# Gp66 and a Small Binder: Questions at the Interface

The target is Gp66.

Target sequence, possibly one domain of the protein: MDFIFDSTRQALHVSFLILASEPRAKNVLRAALIRAMELEPELSEDQRKWLGQLTGSAAESTVNFSGLDMAEVRAQCAAVVSAVRTKLMDVERWAVIARFGQMGDTRDADGVKRYYFLAERAEAIQSLSRWLEPSLPGISILALDCLLARLYANHARATISFRDLERSFGASHMMYKRAYQKIEQRMREVEALAINRLTLYFEETGVITRTVECA

Starting binder, a minibinder of 92 residues: MIRLSIHPSPEERRKGGSREIDENVAEINLGILAPESEESKITVEVTPTKKLPDGIKAVLVAELEGVDEKTLENIVERIKSSGFDVRVEVEE

Modelled complex:
Amino acid sequence: MDFIFDSTRQALHVSFLILASEPRAKNVLRAALIRAMELEPELSEDQRKWLGQLTGSAAESTVNFSGLDMAEVRAQCAAVVSAVRTKLMDVERWAVIARFGQMGDTRDADGVKRYYFLAERAEAIQSLSRWLEPSLPGISILALDCLLARLYANHARATISFRDLERSFGASHMMYKRAYQKIEQRMREVEALAINRLTLYFEETGVITRTVECA
Amino acid sequence: MIRLSIHPSPEERRKGGSREIDENVAEINLGILAPESEESKITVEVTPTKKLPDGIKAVLVAELEGVDEKTLENIVERIKSSGFDVRVEVEE
């Protein structure tokens, strides 16, 4: 049986992206997969062939996901996201949703795009802020929300400087910089634990390719 | 339509401190607390008012549409947890 995903990270990127998109024509699914595969640092030979097919080098514009149709791909993506919601500790779940969740956009009166975190992602960020607060005395919960937004934002327009936080909430911008470095390190640790737990589950259930077992 | 007027807590005012929240910071804060959707629109105006009816100056005024009661309670709780007070006005 061919697996749709080569890695836990790919499975997460693709699944959150596809489920945030409307279940419409193949072009939406195709574009989502192109973006997800372009985010991978290394592509396998098979993935490069798939990307070539998706970008229009194939004879047909039909998306081919190991013989699965769009409904089957969305069902696989739903299973991935369900595992995030049910197989992880609370903080692991929040970290994965904050990292891999999607942003929405709207346009202001001048036609300029404005980006925002989708609701589940925003709630995960809020939960992470409360979880981090006891270890970061002197930093308000609203400033913590901003530091996490800085960490997870997909677009430069959501970036806040540490001096912006000094102006708005007081204290030295260096305090916010030091807190941000601690948050980065802590979130890397939590994300690694989450990825390892999901990888064991995804290998066991056939969502991704098994790694070679060590003796 | 709901108008939030955020201002320093009584404790912070006794210390003589009163900081305005930058508009870009407020937009990110409110975008996390009340993410925009087809049903809600967040308008953030950073307008230091000279005086509210009770003599307290707001440090941020935000207008929210389409926000349900549970979301509003969460916004108020989180703002208060950060050392601010908040005044809520419901306008039709």

Every structure and every binding outcome described here is a computed prediction, with no experiment behind it.

## The first loops and the two contact helices

What happens when the starting design, which is the first current lead, takes three loop mutations at once: arginine 19 to serine, glutamate 36 to tryptophan and serine 37 to tryptophan?

The trio is predicted to weaken binding greatly, so the current lead stays as it is. In that lead, binder Arg19 packs against target Ser168 and Gly170. Glu36 forms a salt bridge with target Arg114, packs against Arg114 and Tyr116, and hydrogen-bonds to Tyr116 through its own backbone. Ser37 makes only slight contact with Tyr116. The model finds no reliable placement for the variant, so its new contacts can't be read. One likely difficulty is fitting two large aromatic side chains beside Tyr116.

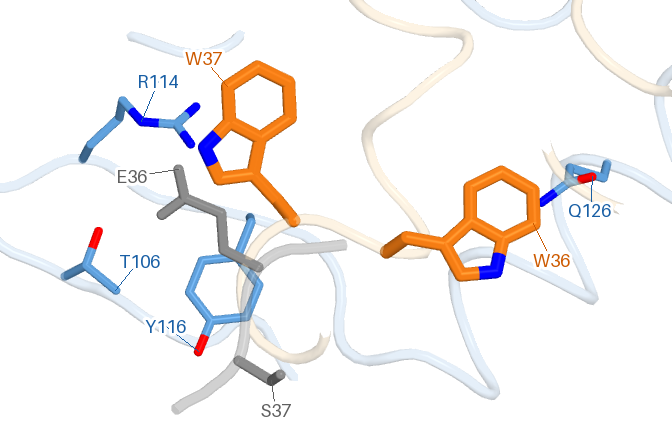
Glutamate 36 to tryptophan and serine 37 to tryptophan, with the variant laid onto the earlier design's pose; the old side chains are gray, the new ones orange, and target residues Thr106, Arg114, Tyr116 and Gln126 blue. Each close-up shows one of several predicted models, with close polar atoms joined by dashes; only those that persist from model to model count as bonds in the text.

What if isoleucine 32 to valine, in helix 2, is joined by arginine 78 to leucine, in helix 3?

This pair is expected to hurt badly, and the current lead is kept. Binder Ile32 packs against target Phe117, Ile125, Gln126 and Asp145, while its backbone hydrogen-bonds to Gln126. Arg78 forms a salt bridge with target Asp145 and hydrogen-bonds to the backbone of Gln126, despite lying close to the like-charged Arg130. Leucine has no charge to offer Asp145, which may explain part of the loss, though the pair doesn't separate the two mutations.

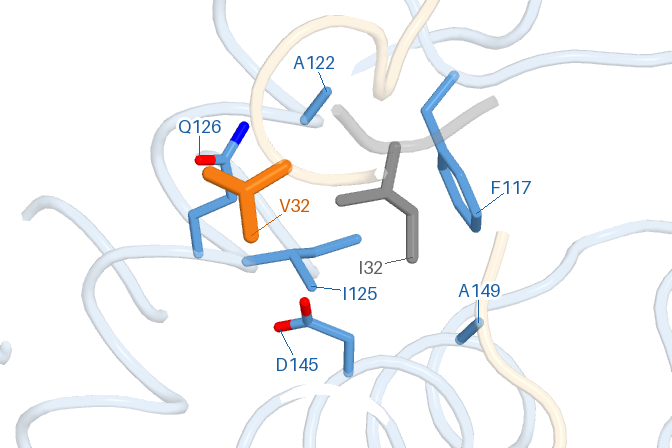
Isoleucine 32 to valine, with the variant laid onto the earlier design's pose near target residues Phe117, Ala122, Ile125, Gln126, Asp145 and Ala149.

Does a polar replacement at 78 fare differently, when arginine 78 to glutamine is combined with glutamate 20 to leucine in the first contact loop?

The step is predicted to be very harmful, and the current lead doesn't change. Glu20 lies at the margin, with slight contact to target Arg167 and Ser168. Arg78 has far more to lose: its salt bridge with Asp145, its hydrogen bond to the Gln126 backbone, and its packing on Gln126 and Ile141. Glutamine is polar but uncharged, so it probably can't replace the salt bridge.

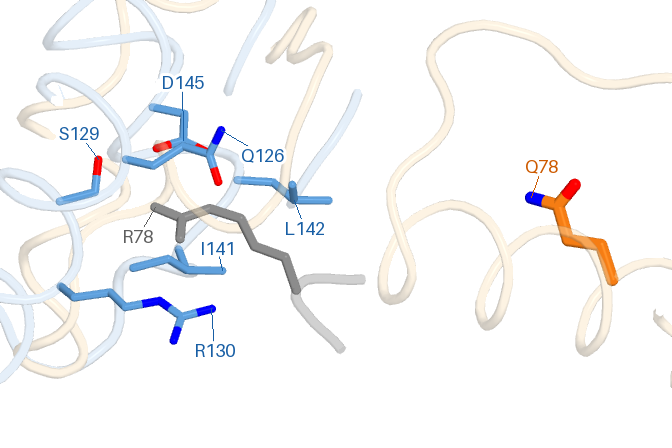
Arginine 78 to glutamine, with the variant laid onto the earlier design's pose near target residues Gln126, Ser129, Arg130, Ile141, Leu142 and Asp145.

How does the current lead respond to aspartate 22 to tryptophan in the loop, isoleucine 28 to methionine in helix 2 and serine 82 to glutamine in helix 3?

Together they are predicted to weaken binding by a wide margin, and none is carried forward. Asp22 has a salt bridge with target Arg167 and a backbone hydrogen bond to Ser168, but sits close to the like-charged Asp164. Ile28 packs on Ala158 and Ile160. Ser82 packs on Leu142 and hydrogen-bonds to the backbones of Ile141 and Leu142. Glutamine is larger than serine and may crowd that spot, but the blame can't be divided among the three.

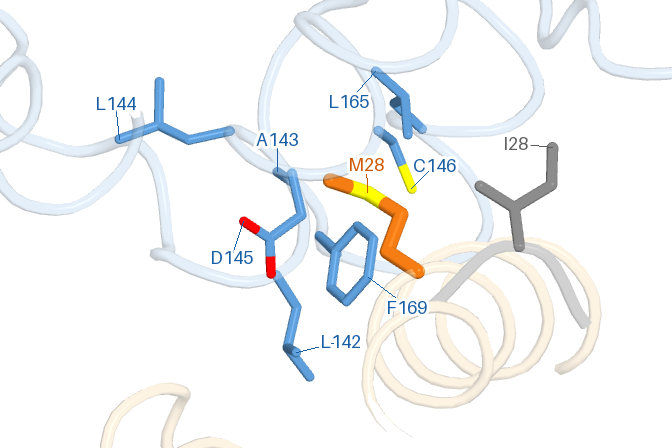
Isoleucine 28 to methionine, with the variant laid onto the earlier design's pose near target residues Leu142, Ala143, Leu144, Asp145, Cys146, Leu165 and Phe169.

## Strand 2, helix 2 and the proline loop

Can a residue away from the target matter, as in isoleucine 42 to valine in strand 2?

This single mutation is predicted to be helpful, and the design carrying it becomes the current lead. Neither side chain has a steady contact with the target, so the contacts don't explain the gain.

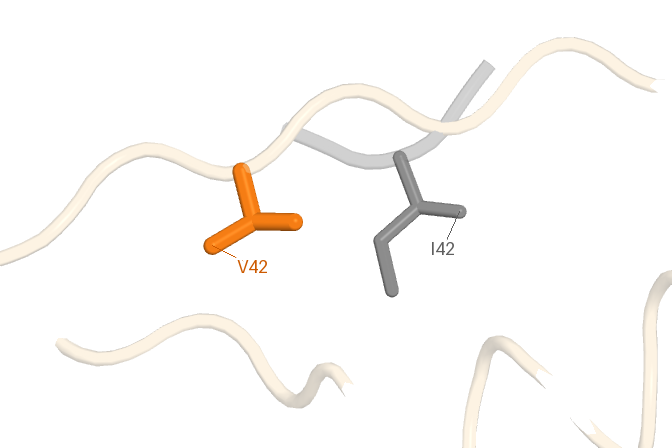
Isoleucine 42 to valine, with the old binder laid onto the new pose; no target residue is close enough to be drawn.

What does helix 2 gain or lose with asparagine 29 to leucine, made alone?

It is expected to hurt, so asparagine remains in the current lead. Asn29 packs on target Leu142 and hydrogen-bonds to that residue's backbone. Leucine still packs on Leu142 and adds Cys146, but the hydrogen bond is gone. The extra greasy contact seems not to repay the lost polar one.

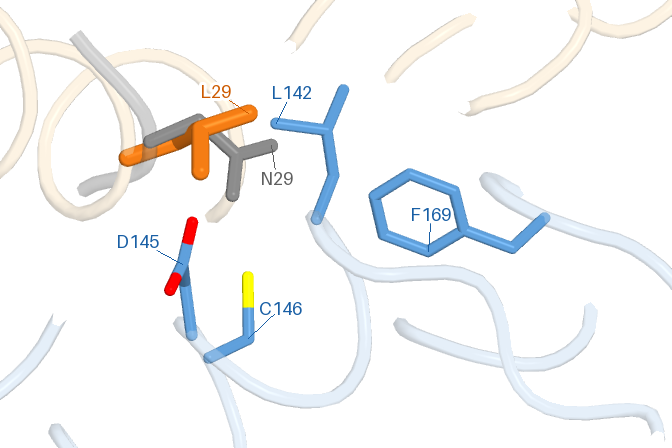
Asparagine 29 to leucine near target residues Leu142, Asp145, Cys146 and Phe169.

What follows from valine 25 to isoleucine in helix 2 together with proline 35 to tyrosine in the loop after it?

The pair is predicted to be strongly harmful, and the current lead stands. Val25 packs on target Asp164, Ser168 and Phe169, and Pro35 on Ala119 and Ala122. No dependable pose emerges for the variant. Tyrosine is much bulkier than proline and may crowd the two small alanines, but this step alone can't clear or convict either mutation.

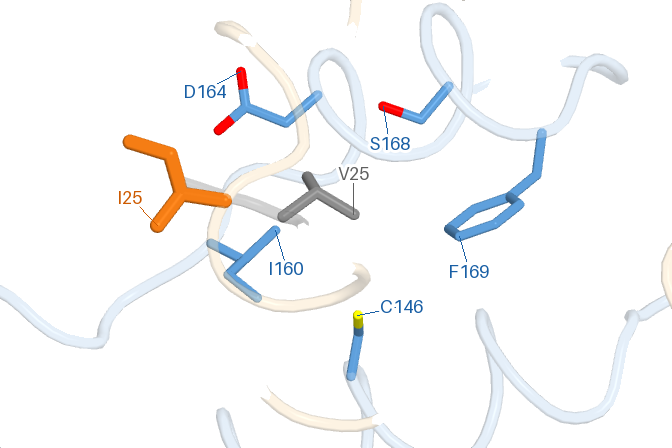
Valine 25 to isoleucine, with the variant laid onto the earlier design's pose near target residues Cys146, Ile160, Asp164, Ser168 and Phe169.

Would another aromatic suit that loop, with proline 35 to phenylalanine made alongside arginine 19 to lysine?

A large loss is predicted, leaving the current lead in place. Arg19 now packs on target Arg167, Ser168 and Phe169, and lysine would keep its positive charge. Pro35 still rests on Ala119 and Ala122, where phenylalanine, like tyrosine, brings much more bulk. Crowding is a reasonable suspicion, not an isolated cause.

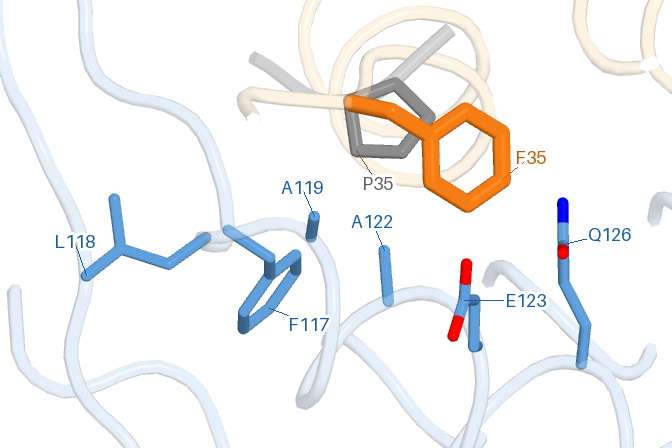
Proline 35 to phenylalanine near target residues Phe117, Leu118, Ala119, Ala122, Glu123 and Gln126.

## Both helices, the loop between them and strand 4

What if asparagine 29 to leucine returns with glutamate 36 to asparagine and serine 82 to tyrosine?

The trio is expected to hurt severely, and the current lead is unchanged. Asn29 and Ser82 both hydrogen-bond to the backbone of target Leu142 and pack on it. Glu36 now hydrogen-bonds to and packs on Tyr116, with a backbone-to-backbone hydrogen bond to Ala119. Leucine 29 alone already gives a plain predicted loss. Tyrosine's far greater size at 82 may add to it, though the trio leaves that open.

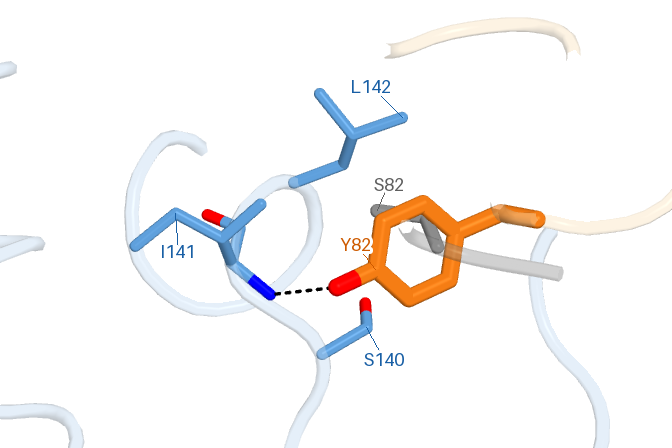
Serine 82 to tyrosine near target residues Ser140, Ile141 and Leu142.

How does the interface take isoleucine 28 to glycine, proline 35 to isoleucine and arginine 78 to glutamate?

Binding is predicted to weaken greatly, and the current lead survives intact. Glycine has no side chain to pack on Ala158 and Ile160 as Ile28 does, and Pro35 again gives up its place against Ala119 and Ala122. At 78 the charge is reversed, which would probably set glutamate against Asp145 instead of pairing with it.

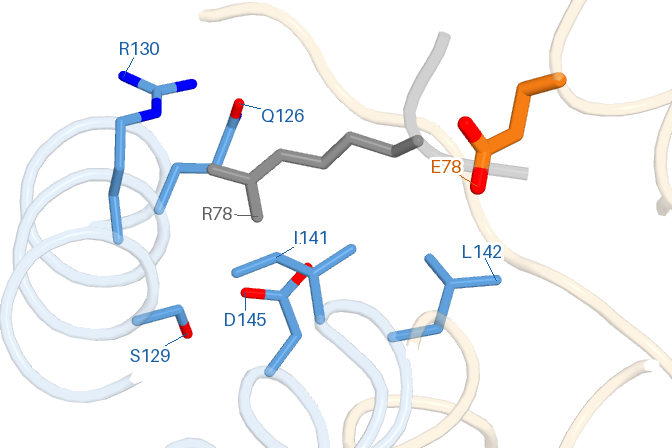
Arginine 78 to glutamate, with the variant laid onto the earlier design's pose near target residues Gln126, Ser129, Arg130, Ile141, Leu142 and Asp145.

And if the changes are asparagine 24 to glutamine, glutamate 36 to glutamine and arginine 78 to alanine?

They are predicted to be very harmful as a set, so the current lead keeps all three original residues. Asn24 hydrogen-bonds to target Asp164, and Glu36 holds its contacts with Tyr116 and Ala119. Alanine is small and uncharged, so the loss of Arg78's salt bridge with Asp145 is again a plausible contributor.

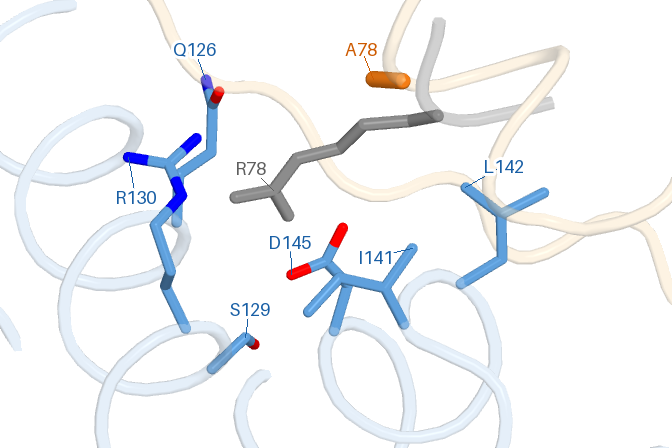
Arginine 78 to alanine, with the variant laid onto the earlier design's pose near target residues Gln126, Ser129, Arg130, Ile141, Leu142 and Asp145.

In strand 4, what does phenylalanine 84 to leucine do by itself?

It is predicted to weaken binding, and phenylalanine stays in the current lead. Phe84 packs on target Phe169; leucine loses that contact and only grazes Leu142. Binder Ile28 picks up packing on Cys146, which doesn't appear to compensate. The likely reason is that leucine is smaller and lacks an aromatic ring.

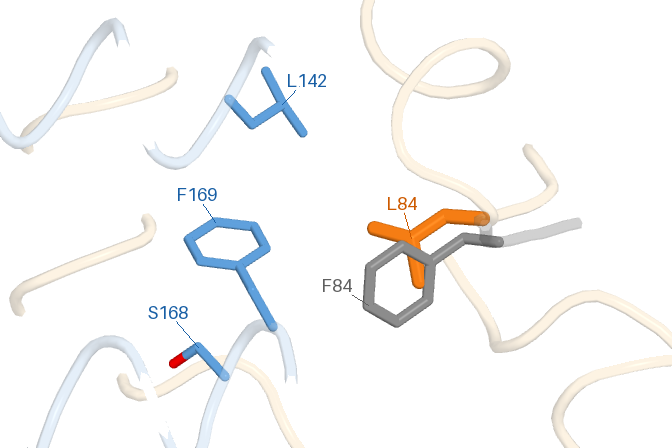
Phenylalanine 84 to leucine near target residues Leu142, Ser168 and Phe169.

## From the first contact loop to helix 3 and strand 1

Can a large aromatic serve at 78, with arginine 78 to tryptophan paired with glutamate 20 to leucine?

The pair is expected to hurt badly, and the current lead remains. Glu20 still has only slight contact with Arg167 and Ser168, while Arg78 keeps its full set of contacts around Gln126, Ile141 and Asp145. Tryptophan offers plenty of surface but no positive charge for Asp145, a probable part of the problem.

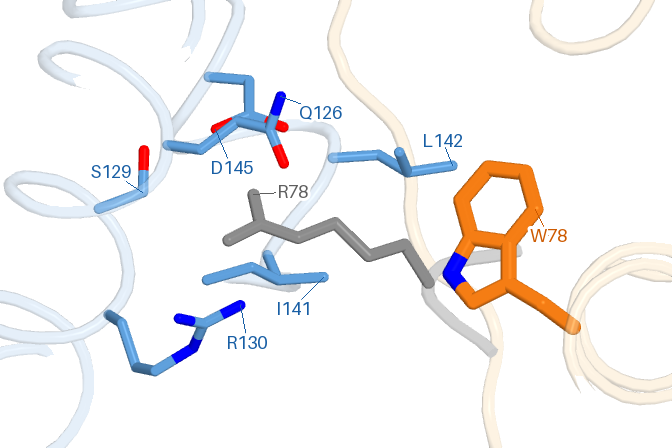
Arginine 78 to tryptophan, with the variant laid onto the earlier design's pose near target residues Gln126, Ser129, Arg130, Ile141, Leu142 and Asp145.

What happens when valine 25 to isoleucine comes back, this time with glutamate 36 to proline?

Together they are predicted to strengthen binding, and both enter the new current lead. Isoleucine 25 keeps its packing on Asp164 and Phe169, gives up Ser168, and gains Cys146 and Ile160; its slightly larger greasy side chain may help. Proline 36 still packs on Tyr116 but loses the hydrogen bonds to Tyr116 and Ala119. Elsewhere, Arg78 gains packing on Leu142 and Asn24 loses its hydrogen bond to Asp164. The credit belongs to the pair.

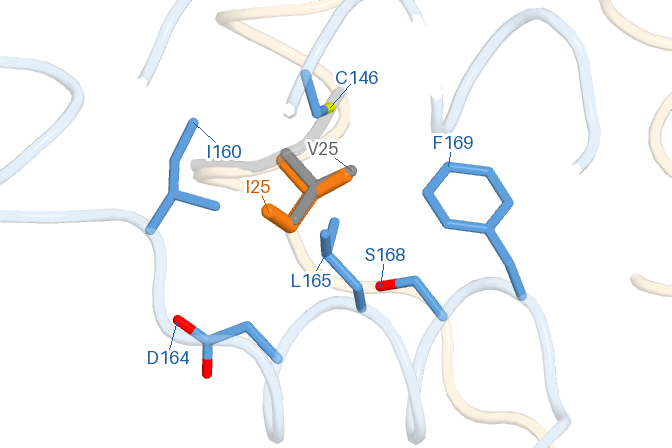
Valine 25 to isoleucine near target residues Cys146, Ile160, Asp164, Leu165, Ser168 and Phe169.

What do three quieter positions contribute: serine 5 to isoleucine in strand 1, serine 40 to threonine in a loop and isoleucine 79 to valine in helix 3?

The trio is predicted to be helpful, and all three mutations join the current lead. Positions 5 and 40 have no steady target contact before or after, and 79 only skims Leu142 both times. Asn24 gains a hydrogen bond to the backbone of Thr159, while Asp22 loses its salt bridge with Arg167, Ile25 its packing on Asp164, and Arg78 its packing on Leu142. These mixed changes don't explain the gain.

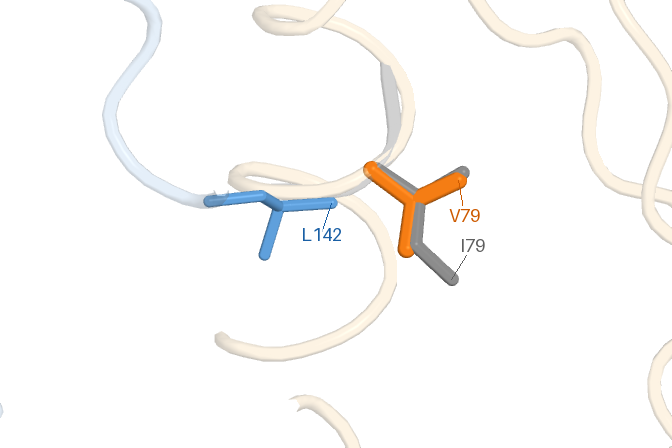
Isoleucine 79 to valine near target residue Leu142.

Which design is best overall? It is this last lead, carrying valine 42, isoleucine 25, proline 36, isoleucine 5, threonine 40 and valine 79, and it is predicted to bind far better than the start.

Final sequence: MIRLIIHPSPEERRKGGSREIDENIAEINLGILAPPSEETKVTVEVTPTKKLPDGIKAVLVAELEGVDEKTLENIVERVKSSGFDVRVEVEE

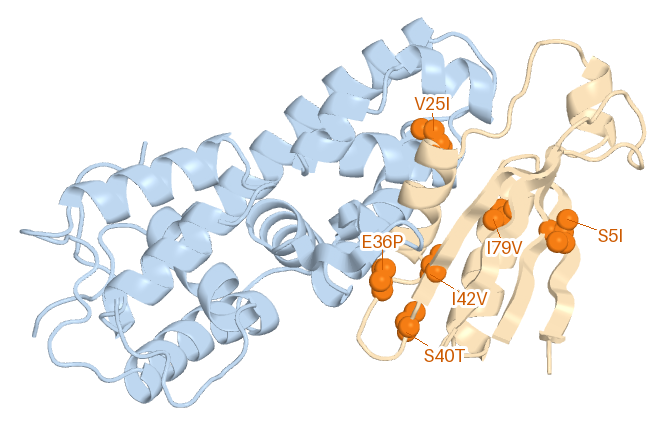
The whole final complex, with the target pale blue, the binder pale orange, and the side chains that differ from the start shown as orange spheres.

## What Gp66 wants from a binder

Which positions carry the interface? The predictions favor a positive charge at 78, where arginine meets target Asp145 and Gln126. All five replacements coincide with large losses, though always alongside other mutations. Asparagine at 29 and phenylalanine at 84 have clearer support, since leucine alone is predicted to hurt at each. One needs a polar group for the Leu142 backbone, the other an aromatic ring for Phe169.

Where does greasy packing belong? Isoleucine at 25, 28 and 32 lines helix 2 against target residues including Ile160, Phe169, Phe117 and Ile125. Isoleucine 25 appears in both a losing and a winning pair, so its partners matter. Changes at 28 and 32 are tested only in losing combinations.

What is best avoided? The predictions favor compact residues at 35 and 82: proline beside Ala119 and Ala122, and serine beside Leu142. Larger side chains there appear only in losing sets. At 36, proline belongs to a winning pair, while tryptophan, asparagine and glutamine sit in losing trios, so the preference is tentative. Asp22's salt bridge with Arg167 seems dispensable, as the best design lacks it. Finally, valine 42 is a reminder that a mutation can be predicted to help without touching the target.